# Reading a nanobody interface on the RNase P protein, one swap at a time

The target is the ribonuclease P protein component from Rhodobiaceae bacterium, shown here as a sequence that may be one domain of it: MSSLIKQKNSLDKQQRIERVVKRSDFIRASKTKPIISRGIILQIFKRGNEENPRYGITVTKKIGNAIIRNRIKRRLRHAIKQLLPKYGKSGYDYILIATNEIHNLTWKDILEEIVNALEGTSE

The binder is a nanobody, a single antibody domain that reaches its target with three loops, CDR1 to CDR3. The starting design: QVQLQESGGGLVQTGGSLRLSCKASGRTSDLFQMAWSRQAPGKQREFVASIIWSNDFTYYSGSVKGRFTVSRDNAKETVYLQMNDLKPEDSAVYYCAAIKGPIFALDVEDFDYWGRGTQVTVSS

The predicted pose of the binder on its target:
């Protein structure tokens, strides 16, 4: 693959997207400067290694009841897992935080706002 | 566990300035973010500005950006709001708020600790 180029692309396509689970890793990412978009806040932490990209999702209890919070988590999880193969970098953690405005977003809006945050173009 | 006390409110003319202070006391070592909100009569409480305790990241609502500056003095456990170029629509009770969790908050509902507020009145 071109040999190196094709091999690299192949590895990128097969790269696993893992979940951040440790509270200490959420705390670590929270100390970075947040990227604020409509309905979501994105925190990005560079681990400085070659391991797979990881994602985390935070939805506070005040955004809604458990049914509402779980629905938001599911939508954000599907969105970030769909987007990280193209936009994610090895050795990085991506934490999404929902804000109240997320109630006003369609699925297309969620995808667009996450892309805007990942590209660093949110206003 | 954390008590917040605002001060520095008052009456000021349009175009004038005020500096608000918020002193945190009690168990403050875990504070993550402090913020200012405000509530005008008949309106909902709205986010104004905030600062992350550990790294000086500040964030402002669009209505105050460029006119207000938030800062902190960790030795005094105090956050300040410098308000310049004040307008009649800035008249409100200003509240200090704080959260200990590792979550960056923009929604007033996410803050756990609140002061009692200080009145700012901007006369035309």
């Amino acid at each position: 693959m071109s040999s190196l180029i094709k091999q690299k692309n192949s590895l990128d396509k097969q790269q696993r997207i893992e979940r951040v689970v440790k509270r200490s890793d959420f705390i670590r990412a929270s100390k970075t400067k947040p990227i604020i978009s409509r309905g979501i806040i994105l925190q990005i932490f560079k681990r400085g290694n070659e391991e797979n990209p990881r994602y985390g999702i935070t939805v506070t209890k005040k955004i809604g009841n458990a049914i509402i919070r779980n629905r938001i988590k599911r939508r954000l999880r599907h969105a970030i897992k769909q987007l990280l193969p193209k936009y994610g970098k090895s050795g990085y953690d991506y934490i999404l935080i929902a804000t109240n405005e997320i109630h006003n977003l369609t699925w297309k809006d969620i995808l667009e706002e996450i892309v805007n945050a990942l590209e660093g173009t949110s206003e | 566990q954390v008590q917040l006390q605002e001060s520095g409110g008052g009456l000021v003319q349009t175009g004038g300035s005020l500096r608000l202070s918020c002193k945190a006391s009690g168990r403050t070592s875990d504070l993550f973010q402090m913020a200012w909100s405000r509530q005008a009569p008949g309106k909902q409480r709205e986010f104004v500005a905030s600062i992350i305790w550990s790294n000086d990241f500040t964030y402002y609502s669009g209505s105050v950006k460029g006119r207000f500056t938030v800062s902190r003095d960790n030795a005094k456990e105090t956050v300040y709001l410098q308000m310049n170029d004040l307008k009649p629509e800035d008249s409100a009770v200003y509240y200090c708020a704080a959260i200990k969790g590792p979550i960056f908050a923009l929604d007033v509902e996410d803050f756990d600790y609140w002061g009692r507020g200080t009145q700012v009145t901007v006369s035309s």

Everything here, structures and outcomes alike, is computed, and nothing has been measured. Residues are numbered sequentially along each chain shown, not by an antibody scheme.

## The site and the loops that meet it

What does the nanobody face? On the target, a run from S30 to I36 leads out of a helix, through a loop holding K31, T32, K33 and P34, and into a strand. Nearby strands supply I41, Q43, T58 and I97, loops supply T60 and T99, and helices supply R23, I27, K62 and N100. The surface is mixed: greasy patches, several positive charges, and exposed backbone.

In the starting model, the binder's F32 in CDR1 rests on S30. From CDR2, I52 and F57 lie against P34, F57 also meets K33, Y59 covers I36, and N55 hydrogen bonds to the backbone of K31. CDR3 spans the rest, from P102 near R23 and I27 to D110 at T60.

## The far side of CDR3, near N100

Problem: The binder's D107 hydrogen bonds through its side chain to the backbone of the target's N100 and also packs against that residue. What happens with a swap from D to L at position 107?

Solution: The design ranks far worse, so the starting design remains the best design so far. The model offers no trustworthy placement of the complex, so no new contacts can be read. Leucine's side chain cannot hydrogen bond, which probably costs the link to N100.

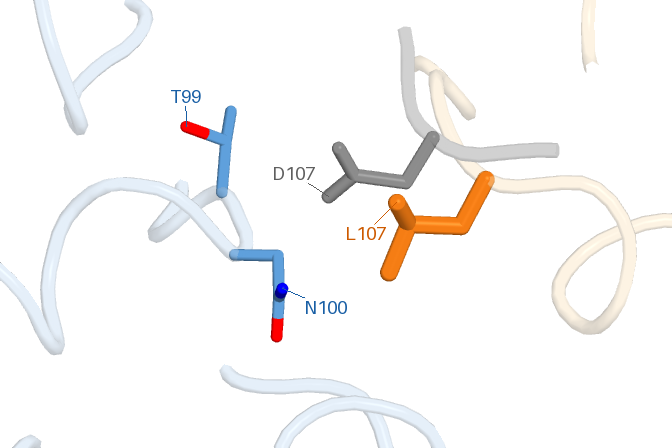
Close-up of the D to L swap at position 107, with the old side chain gray, the new one orange, and the target's T99 and N100 blue. Here and below, any dashes link polar atoms that lie close in one sampled model; only those that persist from model to model count as bonds in the text.

Problem: Further along CDR3 sits D112, which has no steady contact with the target. Does a swap from D to T at position 112 matter?

Solution: It is disfavored by the calculation, and the starting design stays in front. The predicted complex is again too uncertain to interpret. With no steady contact beforehand, the interface doesn't explain this result.

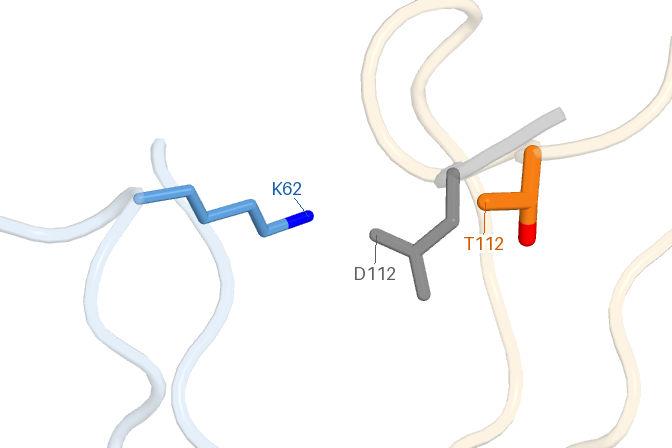
Close-up of the D to T swap at position 112, with the target's K62 drawn.

## The middle of CDR3, and back to N100

Problem: I103 of the binder packs against the target's T58, T60 and I97. What if it shrinks, in a swap from I to A at position 103?

Solution: This design ranks better and becomes the best design so far. A103 keeps only I97, while N55, over in CDR2, gains a hydrogen bond to the backbone of T32. Fewer contacts at position 103 don't account for a gain; perhaps isoleucine was bulkier than this spot needs.

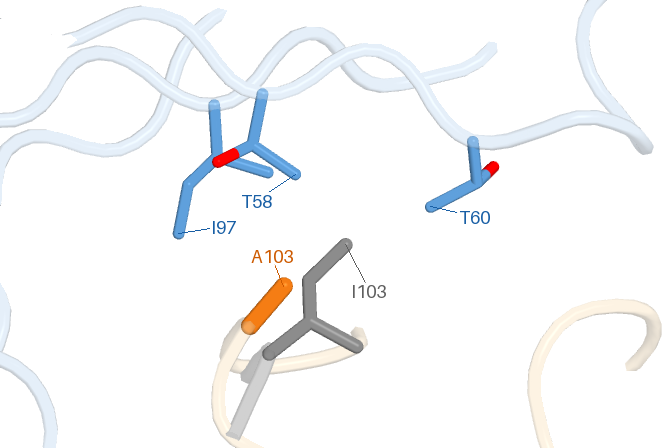
Close-up of the I to A swap at position 103, with the target's T58, T60 and I97 drawn.

Problem: With A103 in place, D107 still bonds to the backbone of N100 and packs on it. Serine is also polar, but smaller and uncharged. How does D to S at position 107 fare?

Solution: A large predicted loss, and the A103 design is kept. No dependable pose emerges. Serine can hydrogen bond, so polarity alone seems not to be enough; its shorter, neutral side chain may be a poor stand-in for aspartate.

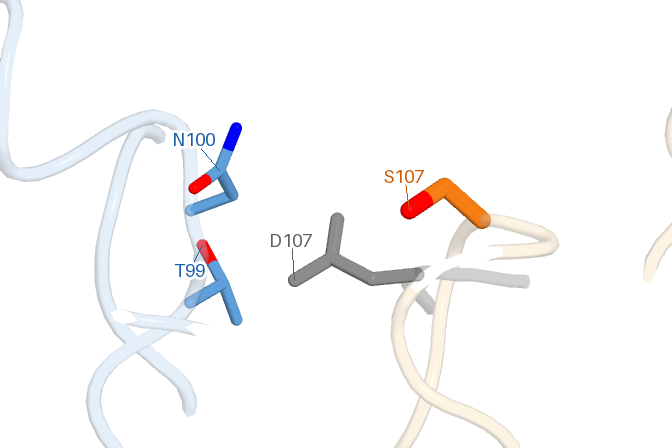
Close-up of the D to S swap at position 107, with the target's T99 and N100 drawn.

Problem: The D to L swap at position 107 was first made beside I103. Now it is made beside A103, with D107 holding the same contacts to N100. Does the new neighbor change the answer?

Solution: No. The swap again ranks far worse, and the A103 design stands. The modelled complex is once more unreliable, and the likely reason is unchanged: leucine cannot replace the hydrogen bond.

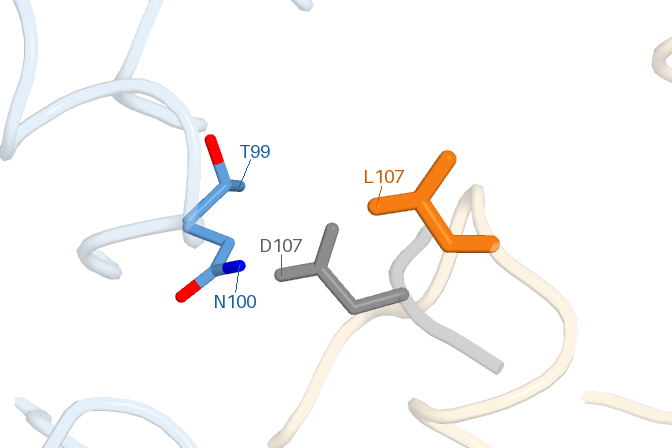
Close-up of the D to L swap at position 107 in the A103 design, with the target's T99 and N100 drawn.

## CDR2 and CDR1 along the S30 to I36 run

Problem: F57 in CDR2 now packs on the target's K33, P34 and I36. A swap from F to Y at position 57 keeps the aromatic ring and adds one hydroxyl. Is that a small change here?

Solution: Not to the calculation, which places it far below the best design so far, so F57 stays. The binding pose can't be read with confidence. A polar hydroxyl may sit badly in a contact that is largely hydrophobic.

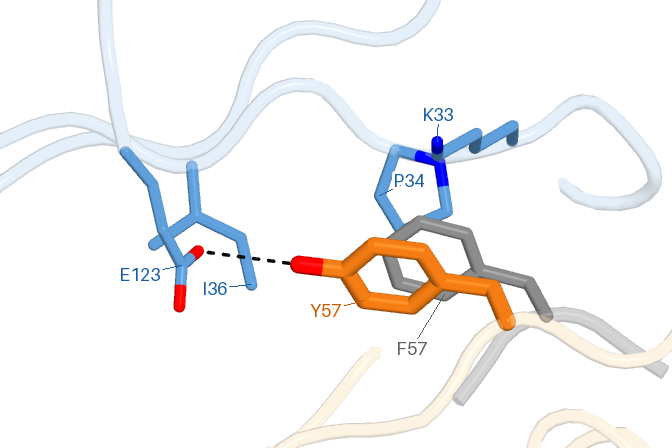
Close-up of the F to Y swap at position 57, with the target's K33, P34 and I36 among the residues drawn.

Problem: The same kind of swap, F to Y, is made at position 32 in CDR1, where F32 packs on the target's S30. What does the hydroxyl do there?

Solution: The design is expected to be a stronger binder, and it becomes the best design so far. Y32 still packs on S30, and its side chain now hydrogen bonds to the backbone of S30 and to Q43. Polar partners within reach probably explain the gain.

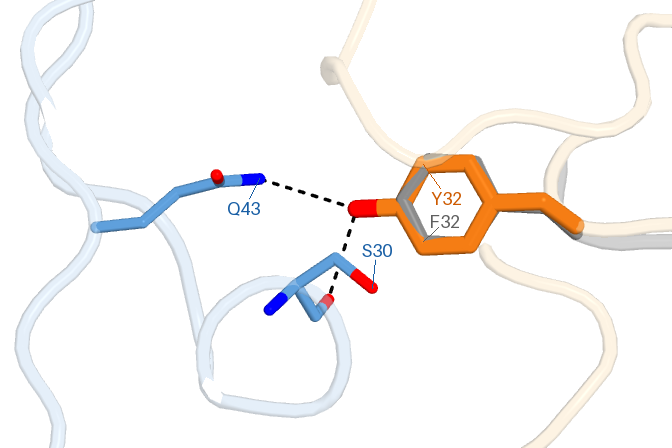
Close-up of the F to Y swap at position 32, with the target's S30 and Q43 drawn.

## CDR3 from N100 to the greasy strands

Problem: D107 holds its bond to the backbone of N100. Glutamate carries the same negative charge on a longer side chain. Can D to E at position 107 serve as well?

Solution: It ranks far worse, and the Y32 design is retained. The model doesn't settle on a clear arrangement. Since the charge is unchanged, the extra length is the likely trouble.

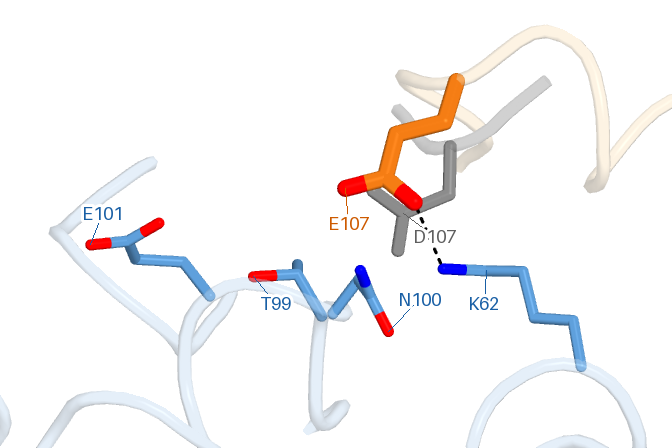
Close-up of the D to E swap at position 107, with the target's K62, T99 and N100 among the residues drawn.

Problem: F104 packs on the target's P34, I36 and I41. What follows from F to Y at position 104?

Solution: Hardly anything: the two designs rank level, and F104 is kept. Y104 packs on the same three residues. The added hydroxyl finds no new partner in the model, which fits a neutral result.

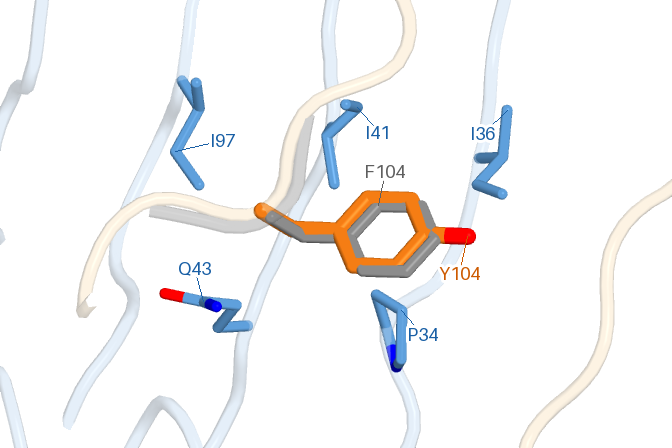
Close-up of the F to Y swap at position 104, with the target's P34, I36 and I41 among the residues drawn.

## CDR1 and CDR2 beside S30 and P34

Problem: Y32 packs on S30 and hydrogen bonds to that residue's backbone and to Q43. Tryptophan is also aromatic, but larger and without the hydroxyl. What does Y to W at position 32 do?

Solution: The design falls far behind, so Y32 remains. No firm pose is available to show new contacts. Losing the hydroxyl, adding bulk, or both could be to blame.

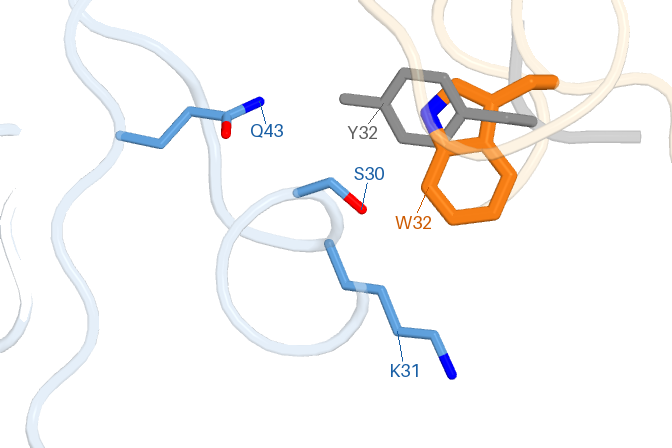
Close-up of the Y to W swap at position 32, with the target's S30, K31 and Q43 drawn.

Problem: I52 in CDR2 packs on the target's P34. Leucine is equally hydrophobic and the same size, but branches differently. Does I to L at position 52 register?

Solution: It does, as a predicted gain, and the L52 design is now the best design so far. Yet L52 makes only slight contact with T32 and P34, less than isoleucine made with P34. The contacts therefore leave the improvement unexplained.

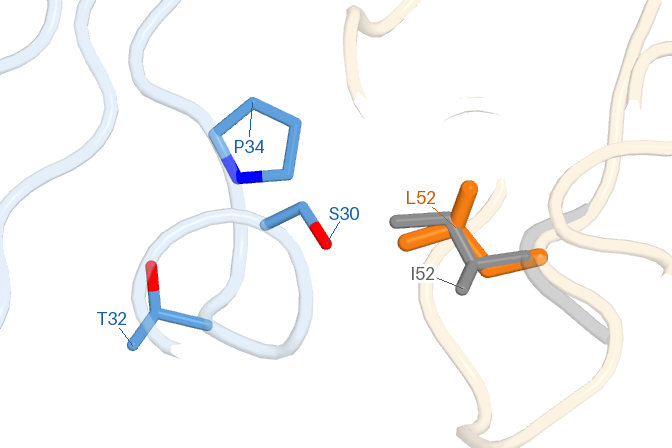
Close-up of the I to L swap at position 52, with the target's S30, T32 and P34 drawn.

## CDR3 around N100, I41 and T99

Problem: Position 107 comes up with an aromatic residue. D107 bonds to the backbone of N100 and packs on it; what does D to Y bring?

Solution: The design is expected to be a weaker binder, and D107 stays. This time the contacts are legible. Y107 still packs on N100 but lacks the hydrogen bond. Elsewhere, A103 loses I97, and E109 loses its packing on K62 and its bond to N100, while D110 gains a backbone hydrogen bond to K62. The bulky ring probably disturbs its neighbors.

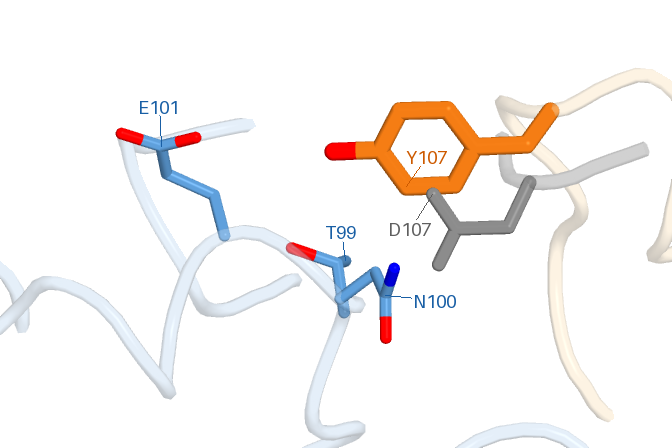
Close-up of the D to Y swap at position 107, with the target's T99 and N100 among the residues drawn.

Problem: L106 packs on the target's I36 and I41. What if this side chain becomes small and polar, with L to S at position 106?

Solution: The swap is strongly disfavored by the calculation, and L106 holds its place. The complex can't be placed reliably. Serine offers little hydrophobic surface to two isoleucines, a likely reason for the loss.

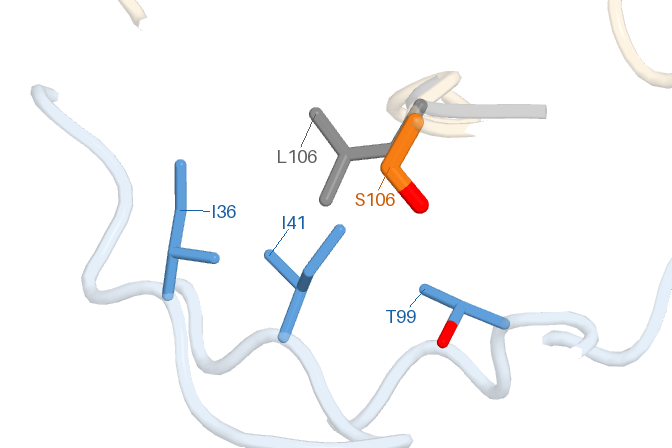
Close-up of the L to S swap at position 106, with the target's I36, I41 and T99 drawn.

Problem: Now the change is gentler: L to I at position 106, hydrophobic for hydrophobic at equal size, starting from the same contacts with I36 and I41. Does shape alone count?

Solution: This one ranks better, and the I106 design becomes the best design so far. I106 keeps I41, gives up I36 and picks up T99. Staying hydrophobic fits the site, though one contact traded for another doesn't clearly explain the gain.

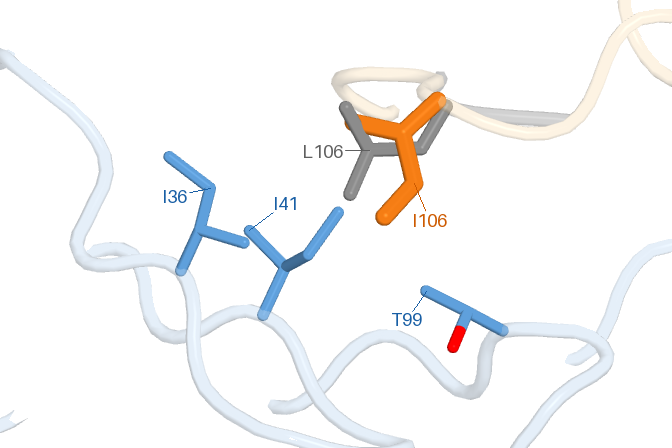
Close-up of the L to I swap at position 106, with the target's I36, I41 and T99 drawn.

## CDR2 over P34 and I36

Problem: F57 packs on K33, P34 and I36. Glutamate could, in principle, attract the positive K33. How does F to E at position 57 turn out?

Solution: It ranks far worse, and F57 is kept. The model gives no pose worth interpreting. Any attraction to K33 apparently doesn't make up for putting a charge where a hydrophobic ring met P34 and I36.

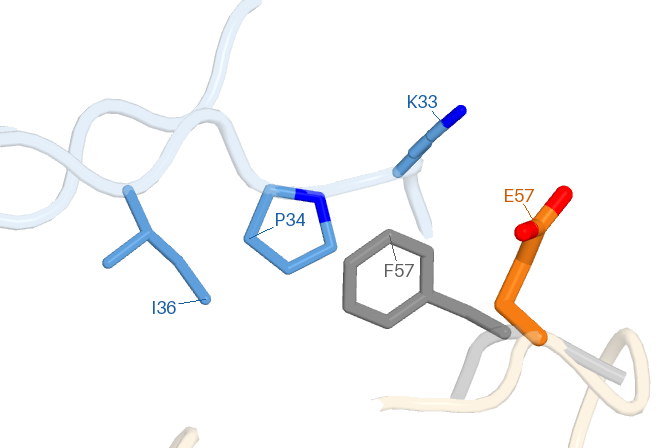
Close-up of the F to E swap at position 57, with the target's K33, P34 and I36 drawn.

Problem: Y59 packs on the target's I36. A swap from Y to R at position 59 replaces an aromatic ring with a long, positively charged chain. Can it cover the same residue?

Solution: R59 does still pack on I36, yet the design ranks far worse and Y59 stays. L52 packs more firmly on P34, but P102 loses its backbone hydrogen bond to Q43, A103 loses I97, and D107 loses its bond to the backbone of N100. The charged chain may suit this spot less well than the ring, with much of the visible cost falling in CDR3.

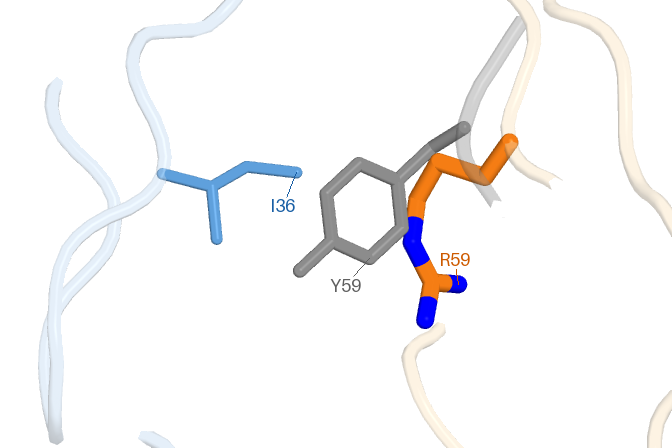
Close-up of the Y to R swap at position 59, with the target's I36 drawn.

## The whole interface

The overall best is the I106 design, which carries Y32, L52, A103 and I106 and ranks far better than the starting design. Its sequence: QVQLQESGGGLVQTGGSLRLSCKASGRTSDLYQMAWSRQAPGKQREFVASILWSNDFTYYSGSVKGRFTVSRDNAKETVYLQMNDLKPEDSAVYYCAAIKGPAFAIDVEDFDYWGRGTQVTVSS

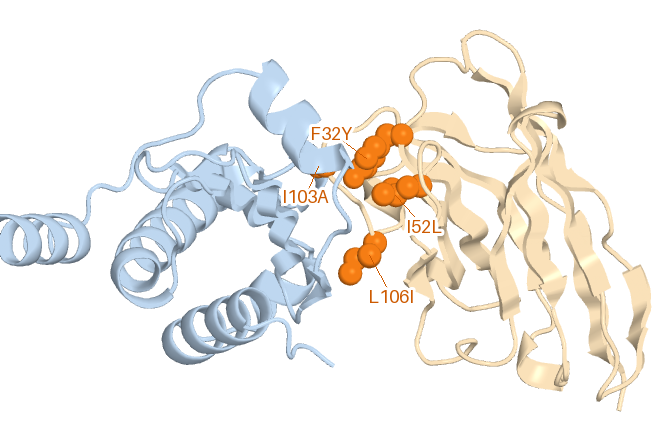
The whole final complex, with the target pale blue, the binder pale orange, and the side chains that differ from the start as orange spheres.

So what does this target want from a binder? The predictions favor aspartate at position 107, bonded to the backbone of N100: leucine, serine, glutamate and tyrosine all rank lower, so charge, length and modest bulk seem to matter together. At position 57 they favor plain phenylalanine against K33, P34 and I36, and adding a hydroxyl or a charge is best avoided. Position 32 wants tyrosine, whose hydroxyl can serve S30 and Q43; phenylalanine and tryptophan both rank below it.

Position 106 calls for a hydrophobic side chain facing I41, with isoleucine ahead of leucine and serine far behind. Position 104 accepts phenylalanine or tyrosine over P34, I36 and I41. At position 59, tyrosine is preferred to arginine, the only alternative tried. Small alanine at 103 and leucine at 52 are favored too, for reasons the contacts leave open, and D112 is better left alone.

N55, P102, E109 and D110 also make contacts in the final model, but none was varied, so their importance remains untested.